# Side-chain substitutions in a nanobody against a phage tail terminator

The target is the tail terminator from an unclassified Caudoviricetes phage.

Target sequence: MVVVKDETPYANIELVLMEFLKTFGETDTVVPPDGVKGIQINRMAGEPDDGLTDYPRVRVLVYDDDYVEAQRTAEKIRQRIYTLDNGGHIVMPPEADVDLAGKTVLFDTARGDVPPENEAYPNPERVQVSGYYAFSLRRPN

Starting nanobody, numbered sequentially rather than by an antibody scheme: DVQLVESGGGLVQPGGSLRLSCAASESSFSLRAMAWYRQGPGEQRELVAVITSLGNTYYADSVKGRFTISRDNAKNMVYLLMSNLRPEDTAVYYCNRGRNAPWGQGTQVTVSS

The two are predicted to dock like this:
């Protein structure tokens, strides 16, 4: 007889961070509309999971028409993400995605890989500042 | 993966009004900036109006003072109230969260005398 282990999906880190960072600007996984000061959040390759812990790497891109403001926002985001390190958590609202609604997402670690940096962006009227973060977290409960 | 359905288009006389609606199916709608775009015959899509998650709005110069964008997060709806319509406003109107997100079918607005 085969015993099926926990099939609860790992948290969708993009949706979790969209909720967590929404106070800094318009969050999405795509480039914001022209003129919008927005925050683009994309899951990238990370470490393989071990069946208990997920290890996502996430790119966070800040869009603004002013470099100083973009860098300021990126630094605030970095500090807010660091509050998740060493046992931080996010309680997802009841209207969240079905796999997250009302659940707590508990982080083991949250670390920056590279400090925020200005990236070349094809549109000269728009500034893009990137940050990269690595997380470890358990299934939501 | 967000499915967007535009509606409310039609034939209207110059000076008339229409209200376009955009229904979104995703529960994360309230976090996202939303925009209306339009595309006339043989033209590229152009941005018409933007509404942020907090309700701040931005308009293309060609529609300022005539169009009003609004949203109802409880119903996952975005609206575009178009007033004092001109023949130049004739286009297919689309709502979207950004140019590189999937597009809906759009809704045709035709302004003719």
């Amino acid at each position: 007889m085969v015993v099926v282990k926990d099939e609860t999906p790992y948290a969708n880190i993009e949706l979790v961070l969209m909720e967590f960072l929404k106070t800094f600007g318009e969050t999405d996984t795509v480039v914001p509309p022209d003129g919008v000061k927005g925050i683009q959040i994309n899951r990238m390759a990370g470490e393989p999971d071990d069946g208990l812990t997920d290890y996502p790497r996430v790119r966070v891109l800040v869009y603004d028409d002013d470099y100083v403001e973009a860098q300021r926002t990126a630094e605030k985001i970095r500090q807010r993400i660091y509050t998740l390190d060493n046992g931080g958590h996010i309680v997802m609202p009841p209207e969240a995605d079905v796999d997250l609604a009302g659940k707590t997402v508990l982080f083991d670690t949250a670390r920056g890989d590279v400090p925020p940096e200005n990236e070349a962006y094809p549109n000269p009227e728009r500034v893009q500042v990137s940050g990269y973060y690595a997380f470890s977290l358990r299934r939501p409960n | 993966d967000v499915q967007l359905v535009e509606s409310g288009g039609g034939l209207v006389q110059p000076g008339g009004s229409l209200r376009l609606s955009c229904a979104a199916s995703e529960s994360s709608f309230s976090l996202r900036a939303m925009a209306w775009y339009r595309q006339g015959p043989g033209e590229q899509r152009e941005l018409v109006a933007v509404i942020t998650s907090l309700g701040n709005t931005y308009y293309a110069d060609s529609v300022k003072g005539r169009f009003t964008i609004s949203r109802d997060n409880a119903k996952n709806m975005v609206y575009l109230l178009m007033s004092n319509l001109r023949p130049e406003d004739t286009a297919v109107y689309y709502c979207n969260r950004g140019r590189n997100a999937p597009w809906g079918q759009g809704t045709q607005v035709t302004v003719s005398s």

All structures and binding effects described here are computed, and none has been tested experimentally.

## Step 1: L31Y/R32K

L31Y/R32K was expected to be a much weaker binder than the starting design, the first baseline. In CDR1, Leu31 had rested against Met18 and Lys22 on a target helix, while Arg32 touched Met18 and formed a salt bridge with the target's Asp28. Lysine kept the charge and tyrosine added bulk, but the variant had no reliable pose to show which mattered.

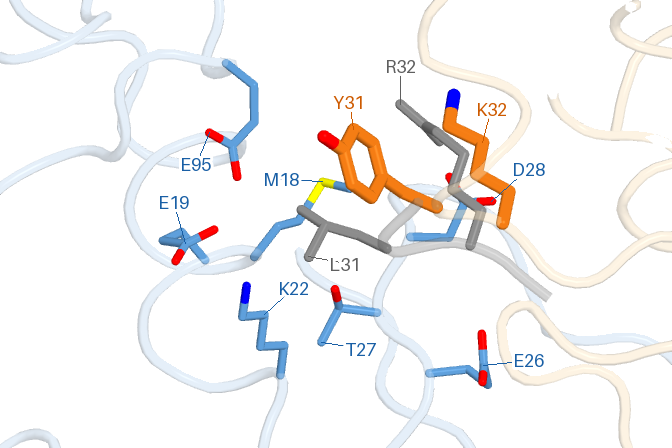
L31Y/R32K near the target's Met18, Lys22 and Asp28, with old side chains gray, new ones orange and target residues blue. Only one of the repeated predictions is pictured each time, with dashes for its possible hydrogen bonds; some don't hold up in repeat predictions, and the text doesn't count them.

## Step 2: S53Y/Y58K

The calculation disfavored S53Y/Y58K, both in CDR2. Ser53 had hydrogen-bonded to Glu26 on a target strand through both backbone and side chain, whereas Tyr58 only grazed the target's Gly35. A tyrosine ring probably could not reproduce serine's short-range bonding, although the pose was too uncertain to confirm this.

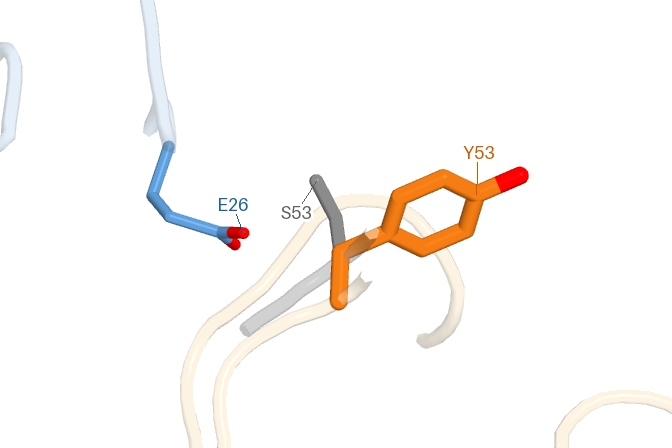
S53Y beside the target's Glu26.

## Step 3: R32Y/A35T

R32Y/A35T was strongly disfavored by the calculation. Tyrosine removed the charge that had paired with the target's Asp28, and threonine added a branch where Ala35, in CDR1, lightly touched Pro33 in a target loop. With no dependable pose, either could have been responsible.

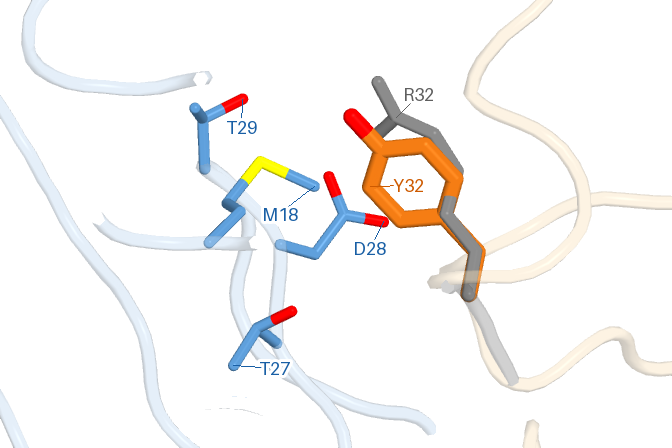
R32Y overlaid on the baseline pose, near the target's Met18 and Asp28.

## Step 4: R32N/V50R/R97S

A much weaker binder was expected from R32N/V50R/R97S. Arg32 and the CDR3 residue Arg97 had both formed salt bridges with the target's Asp28, and neither replacement was charged. In CDR2, a long, charged arginine displaced Val50, a nonpolar partner for the target's Pro33. Any of these may have contributed, and the modeled pose was unreliable.

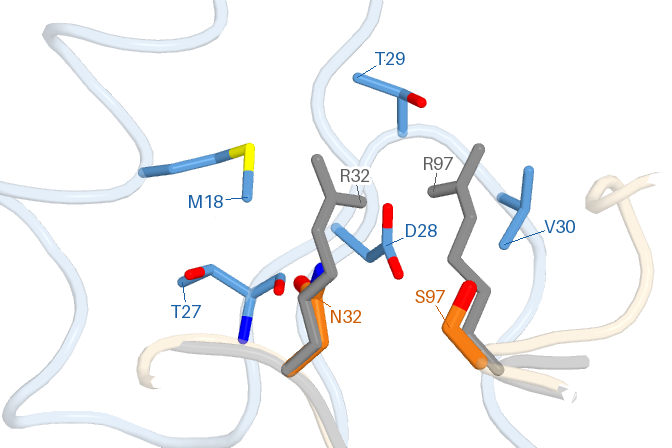
R32N/R97S overlaid on the baseline pose, around the target's Met18, Asp28 and Val30.

## Step 5: Y58H/G98S

The calculation favored Y58H/G98S, which became the baseline. Gly98 in CDR3 had only brushed the target's Val31; serine lay against Val30 and Val31 and hydrogen-bonded to the Val31 backbone. The binder's Arg99 also gained a salt bridge with the target's Asp34, while its Asn100 lost contact with Val30. His58 made no lasting contact, so serine seemed the likelier source of the gain, though it was not tested alone.

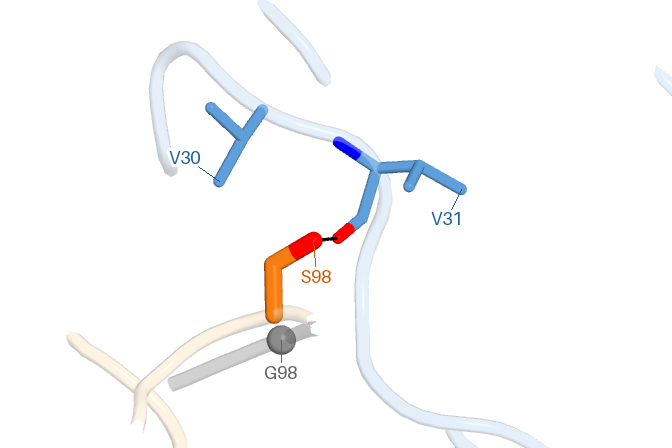
G98S beside the target's Val30 and Val31.

## Step 6: L31M/R97K

L31M/R97K was expected to bind much more weakly than the new baseline. Leu31 had lain against the target's Met18, Glu19 and Lys22, and Arg97 against Asp28 and Val30. Both substitutions were conservative, yet no convincing pose emerged. Methionine lacks leucine's branching and lysine lacks arginine's flat hydrogen-bonding group, so shape may have mattered.

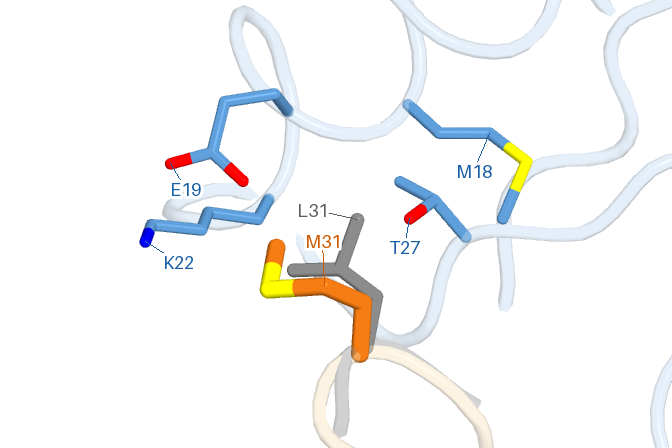
L31M overlaid on the baseline pose, near the target's Met18, Glu19 and Lys22.

## Step 7: L31V/S98V

L31V/S98V was heavily disfavored, and its placement was uncertain. Valine had less reach than Leu31 toward the target helix, and at position 98 it lacked the hydroxyl that could bond to the target's Val31 backbone. Even beside nonpolar residues, a backbone group can call for a polar partner.

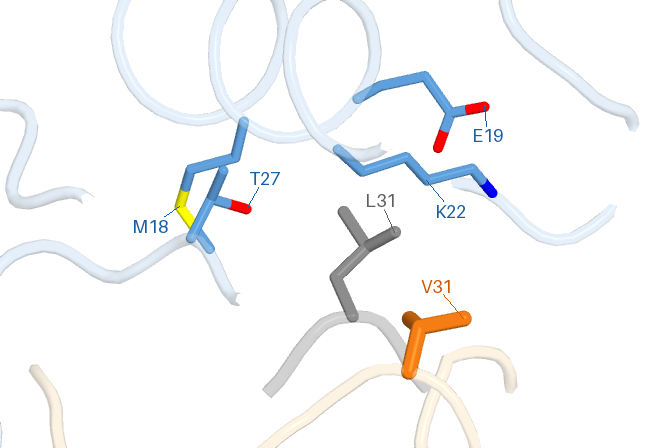
L31V near the target's Met18, Glu19 and Lys22.

## Step 8: S28A/S98R

The calculation strongly disfavored S28A/S98R. The binder's Ser28, in CDR1, had only skimmed the target's Leu15 and Met18, whereas Ser98 sat closely against Val30 and Val31. Arginine may have been too long for that spot, but no trustworthy pose was available to check.

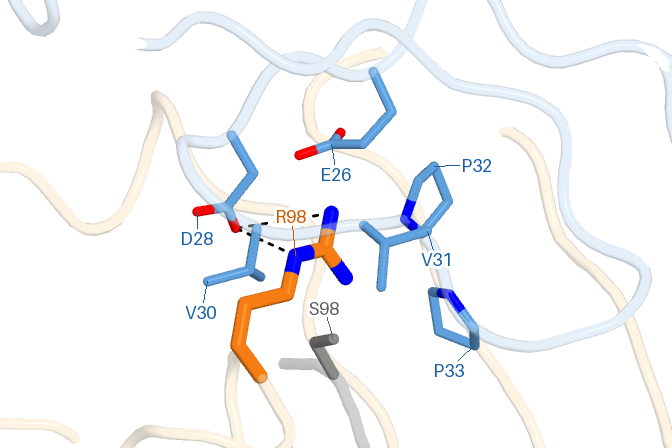
S98R near the target's Val30, Val31 and Pro33.

## Step 9: T52H/S53K

T52H/S53K was expected to be a far weaker binder and had no well-defined pose. In CDR2, Thr52 had pressed against the target's Glu26 while Ser53 hydrogen-bonded to it. Lysine might seem a natural partner for glutamate, but two larger side chains plausibly disrupted the close fit of the small hydroxyl-bearing pair.

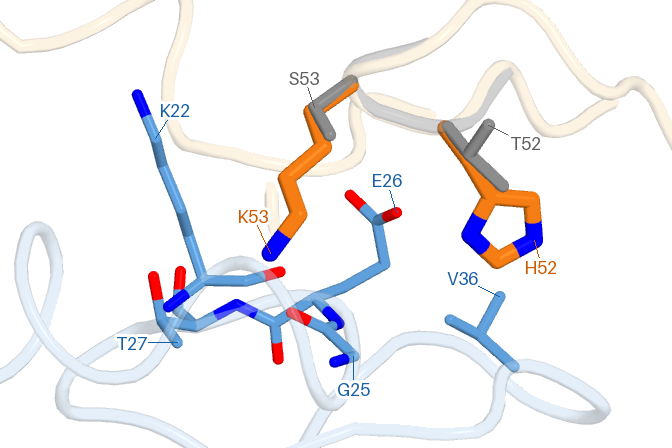
T52H/S53K overlaid on the baseline pose, around the target's Glu26 and Thr27.

## Step 10: R32Y/S98F/N100G

R32Y/S98F/N100G was strongly disfavored as well. Aromatic rings replaced Arg32, a partner of the target's Asp28, and Ser98, which bonded to the Val31 backbone. Glycine removed the CDR3 side chain of Asn100, now resting on the target's Val31. The uncertain pose left these effects inseparable.

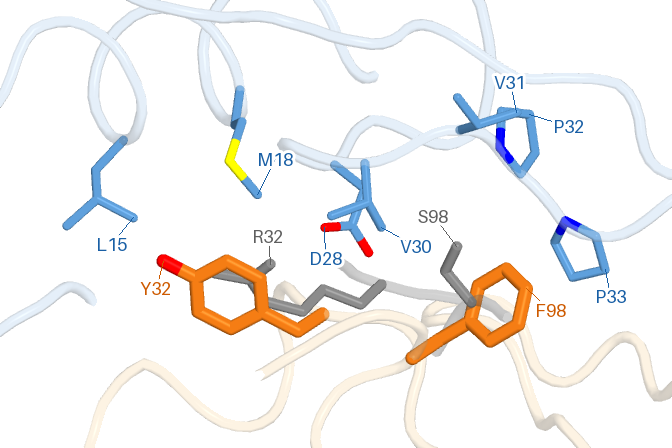
R32Y/S98F near the target's Met18, Asp28, Val30 and Val31.

## Step 11: A33S/R99F

Much weaker binding was expected for A33S/R99F. In CDR1, Ala33 had nestled against the target's Glu26 and Pro33, and serine made that spot more polar. Phenylalanine could not keep Arg99's salt bridge with the target's Asp34. Either might have been costly, and the variant could not be placed reliably.

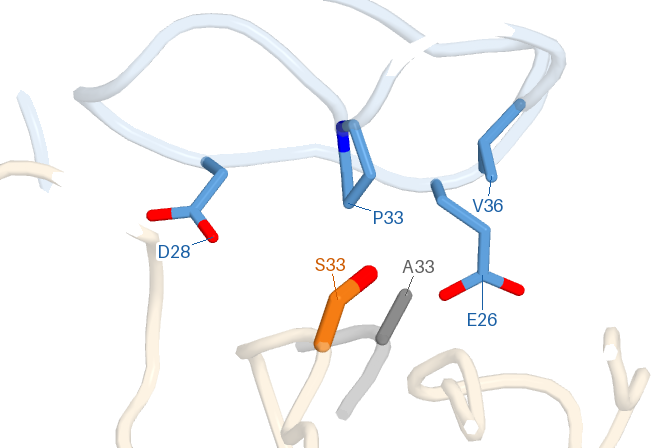
A33S near the target's Glu26 and Pro33.

## Step 12: L31E/R97K/N100P

The calculation heavily disfavored L31E/R97K/N100P and gave no dependable pose. Glutamate put a negative charge where Leu31 had met the target's Met18, Glu19 and Lys22. Lysine again replaced the arginine paired with Asp28, and proline may have constrained CDR3 where Asn100 had touched the target's Val31.

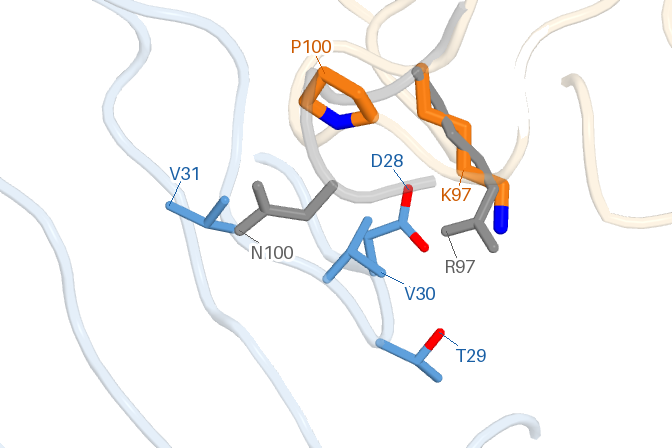
R97K/N100P overlaid on the baseline pose, near the target's Asp28, Val30 and Val31.

## Step 13: L31F/A35F

L31F/A35F was expected to be a much weaker binder. Leu31 had fitted against the target helix and Ala35 against the target's Pro33. Both sites stayed nonpolar, so crowding by the rings was a reasonable guess, though the pose was too doubtful to show it.

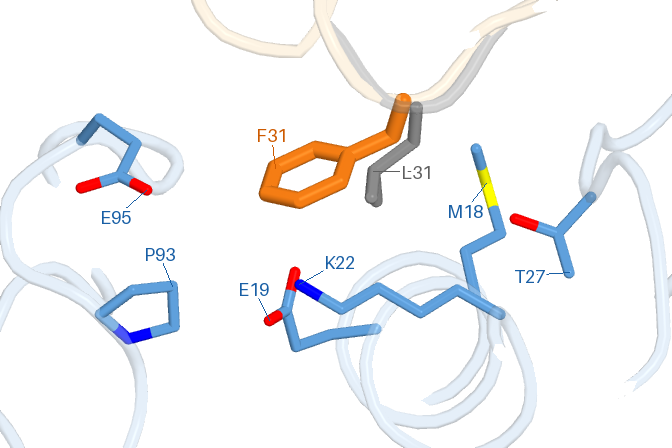
L31F near the target's Met18, Glu19 and Lys22.

## Step 14: L54Q/N100D

L54Q/N100D was expected to be a stronger binder and was carried forward as the baseline. In CDR2, Gln54 grazed the target's Glu26 as leucine had, and Asp100 rested on the target's Val31 as asparagine had. Both substitutions made the surface more hydrophilic, but the contacts did not explain the gain.

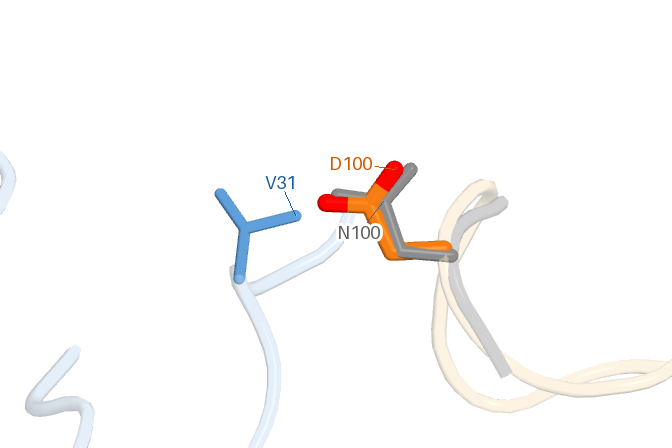
N100D beside the target's Val31.

## Step 15: L31Y/R97N

L31Y/R97N was strongly disfavored against this baseline, with no credible pose. Tyrosine again enlarged the side chain facing the target's Met18 and Lys22. Asparagine, short and neutral, could not preserve Arg97's salt bridge with Asp28 and may have missed the target's Val30 too.

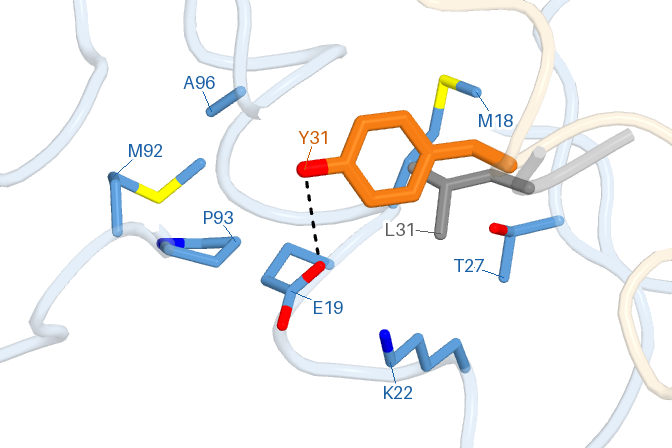
L31Y near the target's Met18, Glu19 and Lys22.

## Step 16: R32V/A35Y

The calculation strongly disfavored R32V/A35Y. Valine gave up Arg32's salt bridge with the target's Asp28 and perhaps its reach to Met18, while tyrosine put a ring where Ala35 had met Pro33. The pose was unreliable, and crowding at position 35 alone might have accounted for the result.

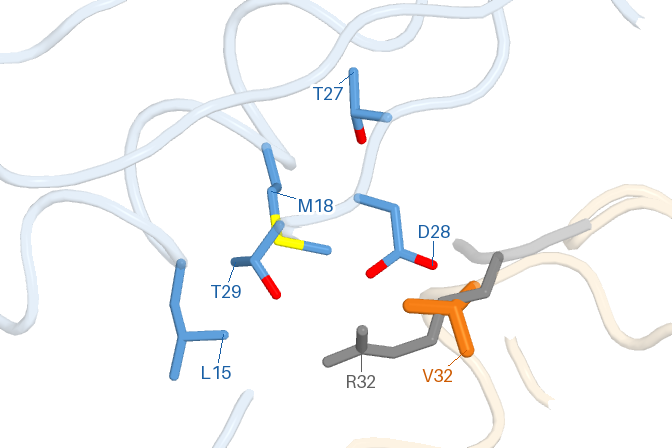
R32V near the target's Met18 and Asp28.

## Step 17: R32L/N56K/H58K

R32L/N56K/H58K was favored by the calculation and became the baseline. Leu32 still lay against the target's Asp28 but lost arginine's salt bridge and its contact with Met18. In CDR2, Lys58 reached the target's Gly35, where histidine had made no lasting contact, and position 56 remained without a steady partner.

The added lysines may have suited this acidic stretch of the target, though no substitution was isolated. The Arg32 salt bridge was dispensable here, so earlier losses involving that position may have reflected side-chain shape or the accompanying substitutions. Lys58 had also appeared in step 2, which cast further suspicion on S53Y.

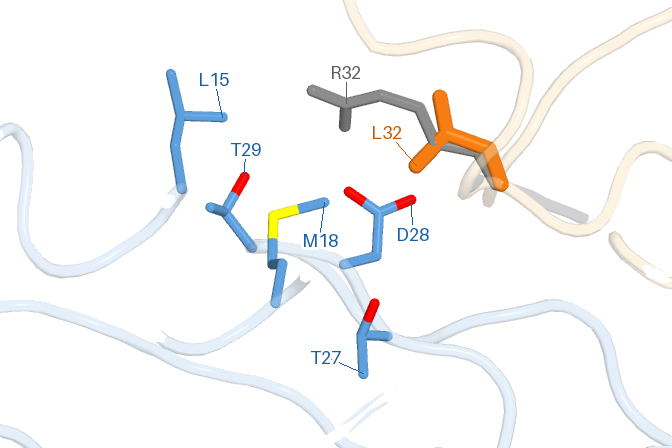
R32L near the target's Met18 and Asp28.

## Step 18: V50A/S53E

A much weaker binder was expected from V50A/S53E, which had no reliable pose. Alanine shortened Val50, which had covered the target's Pro33 and Val36. Glutamate replaced the serine bonded to the target's Glu26, probably bringing like charges together.

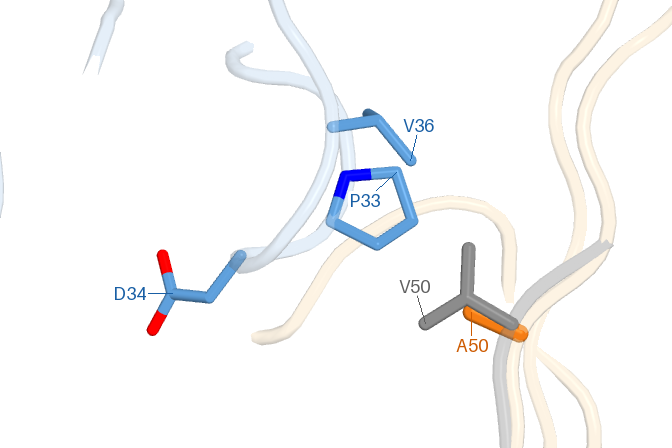
V50A overlaid on the baseline pose, near the target's Pro33 and Val36.

## The final design and what the target wants

The best design was that of step 17, carrying R32L/L54Q/N56K/Y58K/G98S/N100D relative to the start. It was expected to be a much stronger binder than the starting nanobody, and its interface was modeled with confidence.

Final sequence: DVQLVESGGGLVQPGGSLRLSCAASESSFSLLAMAWYRQGPGEQRELVAVITSQGKTKYADSVKGRFTISRDNAKNMVYLLMSNLRPEDTAVYYCNRSRDAPWGQGTQVTVSS

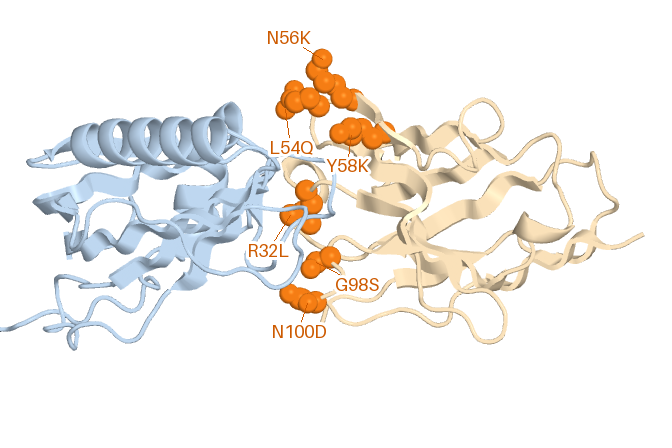
The final complex, with the target pale blue, the binder pale orange and side chains that differ from the start as orange spheres.

Along the target's helix and strand, the predictions favored binder Leu31 against Met18 and Lys22, small Ala33 and Thr52 against Glu26, and Ser53 hydrogen-bonding to that glutamate. The target's Asp28 was served by a salt bridge from Arg97, with leucine acceptable alongside at position 32.

Along the target's loop, they favored a small hydrogen-bonding residue at binder position 98, lying on Val30 and bonding to the Val31 backbone, with Asp100 nearby. Compact nonpolar Ala33, Ala35 and Val50 met the target's Pro33, and Val50 also covered Val36. Framework Leu47 touched the target's Asp34, and Lys58 reached Gly35.

The predictions argued against replacing Leu31 or Arg97, even conservatively, and against enlarging positions 35, 52, 53 or 98. Because every step combined substitutions, these were patterns rather than proven single-residue effects. Overall, the calculation favored keeping this closely fitted core and placing polar or charged side chains at peripheral positions such as 54, 56, 58 and 100.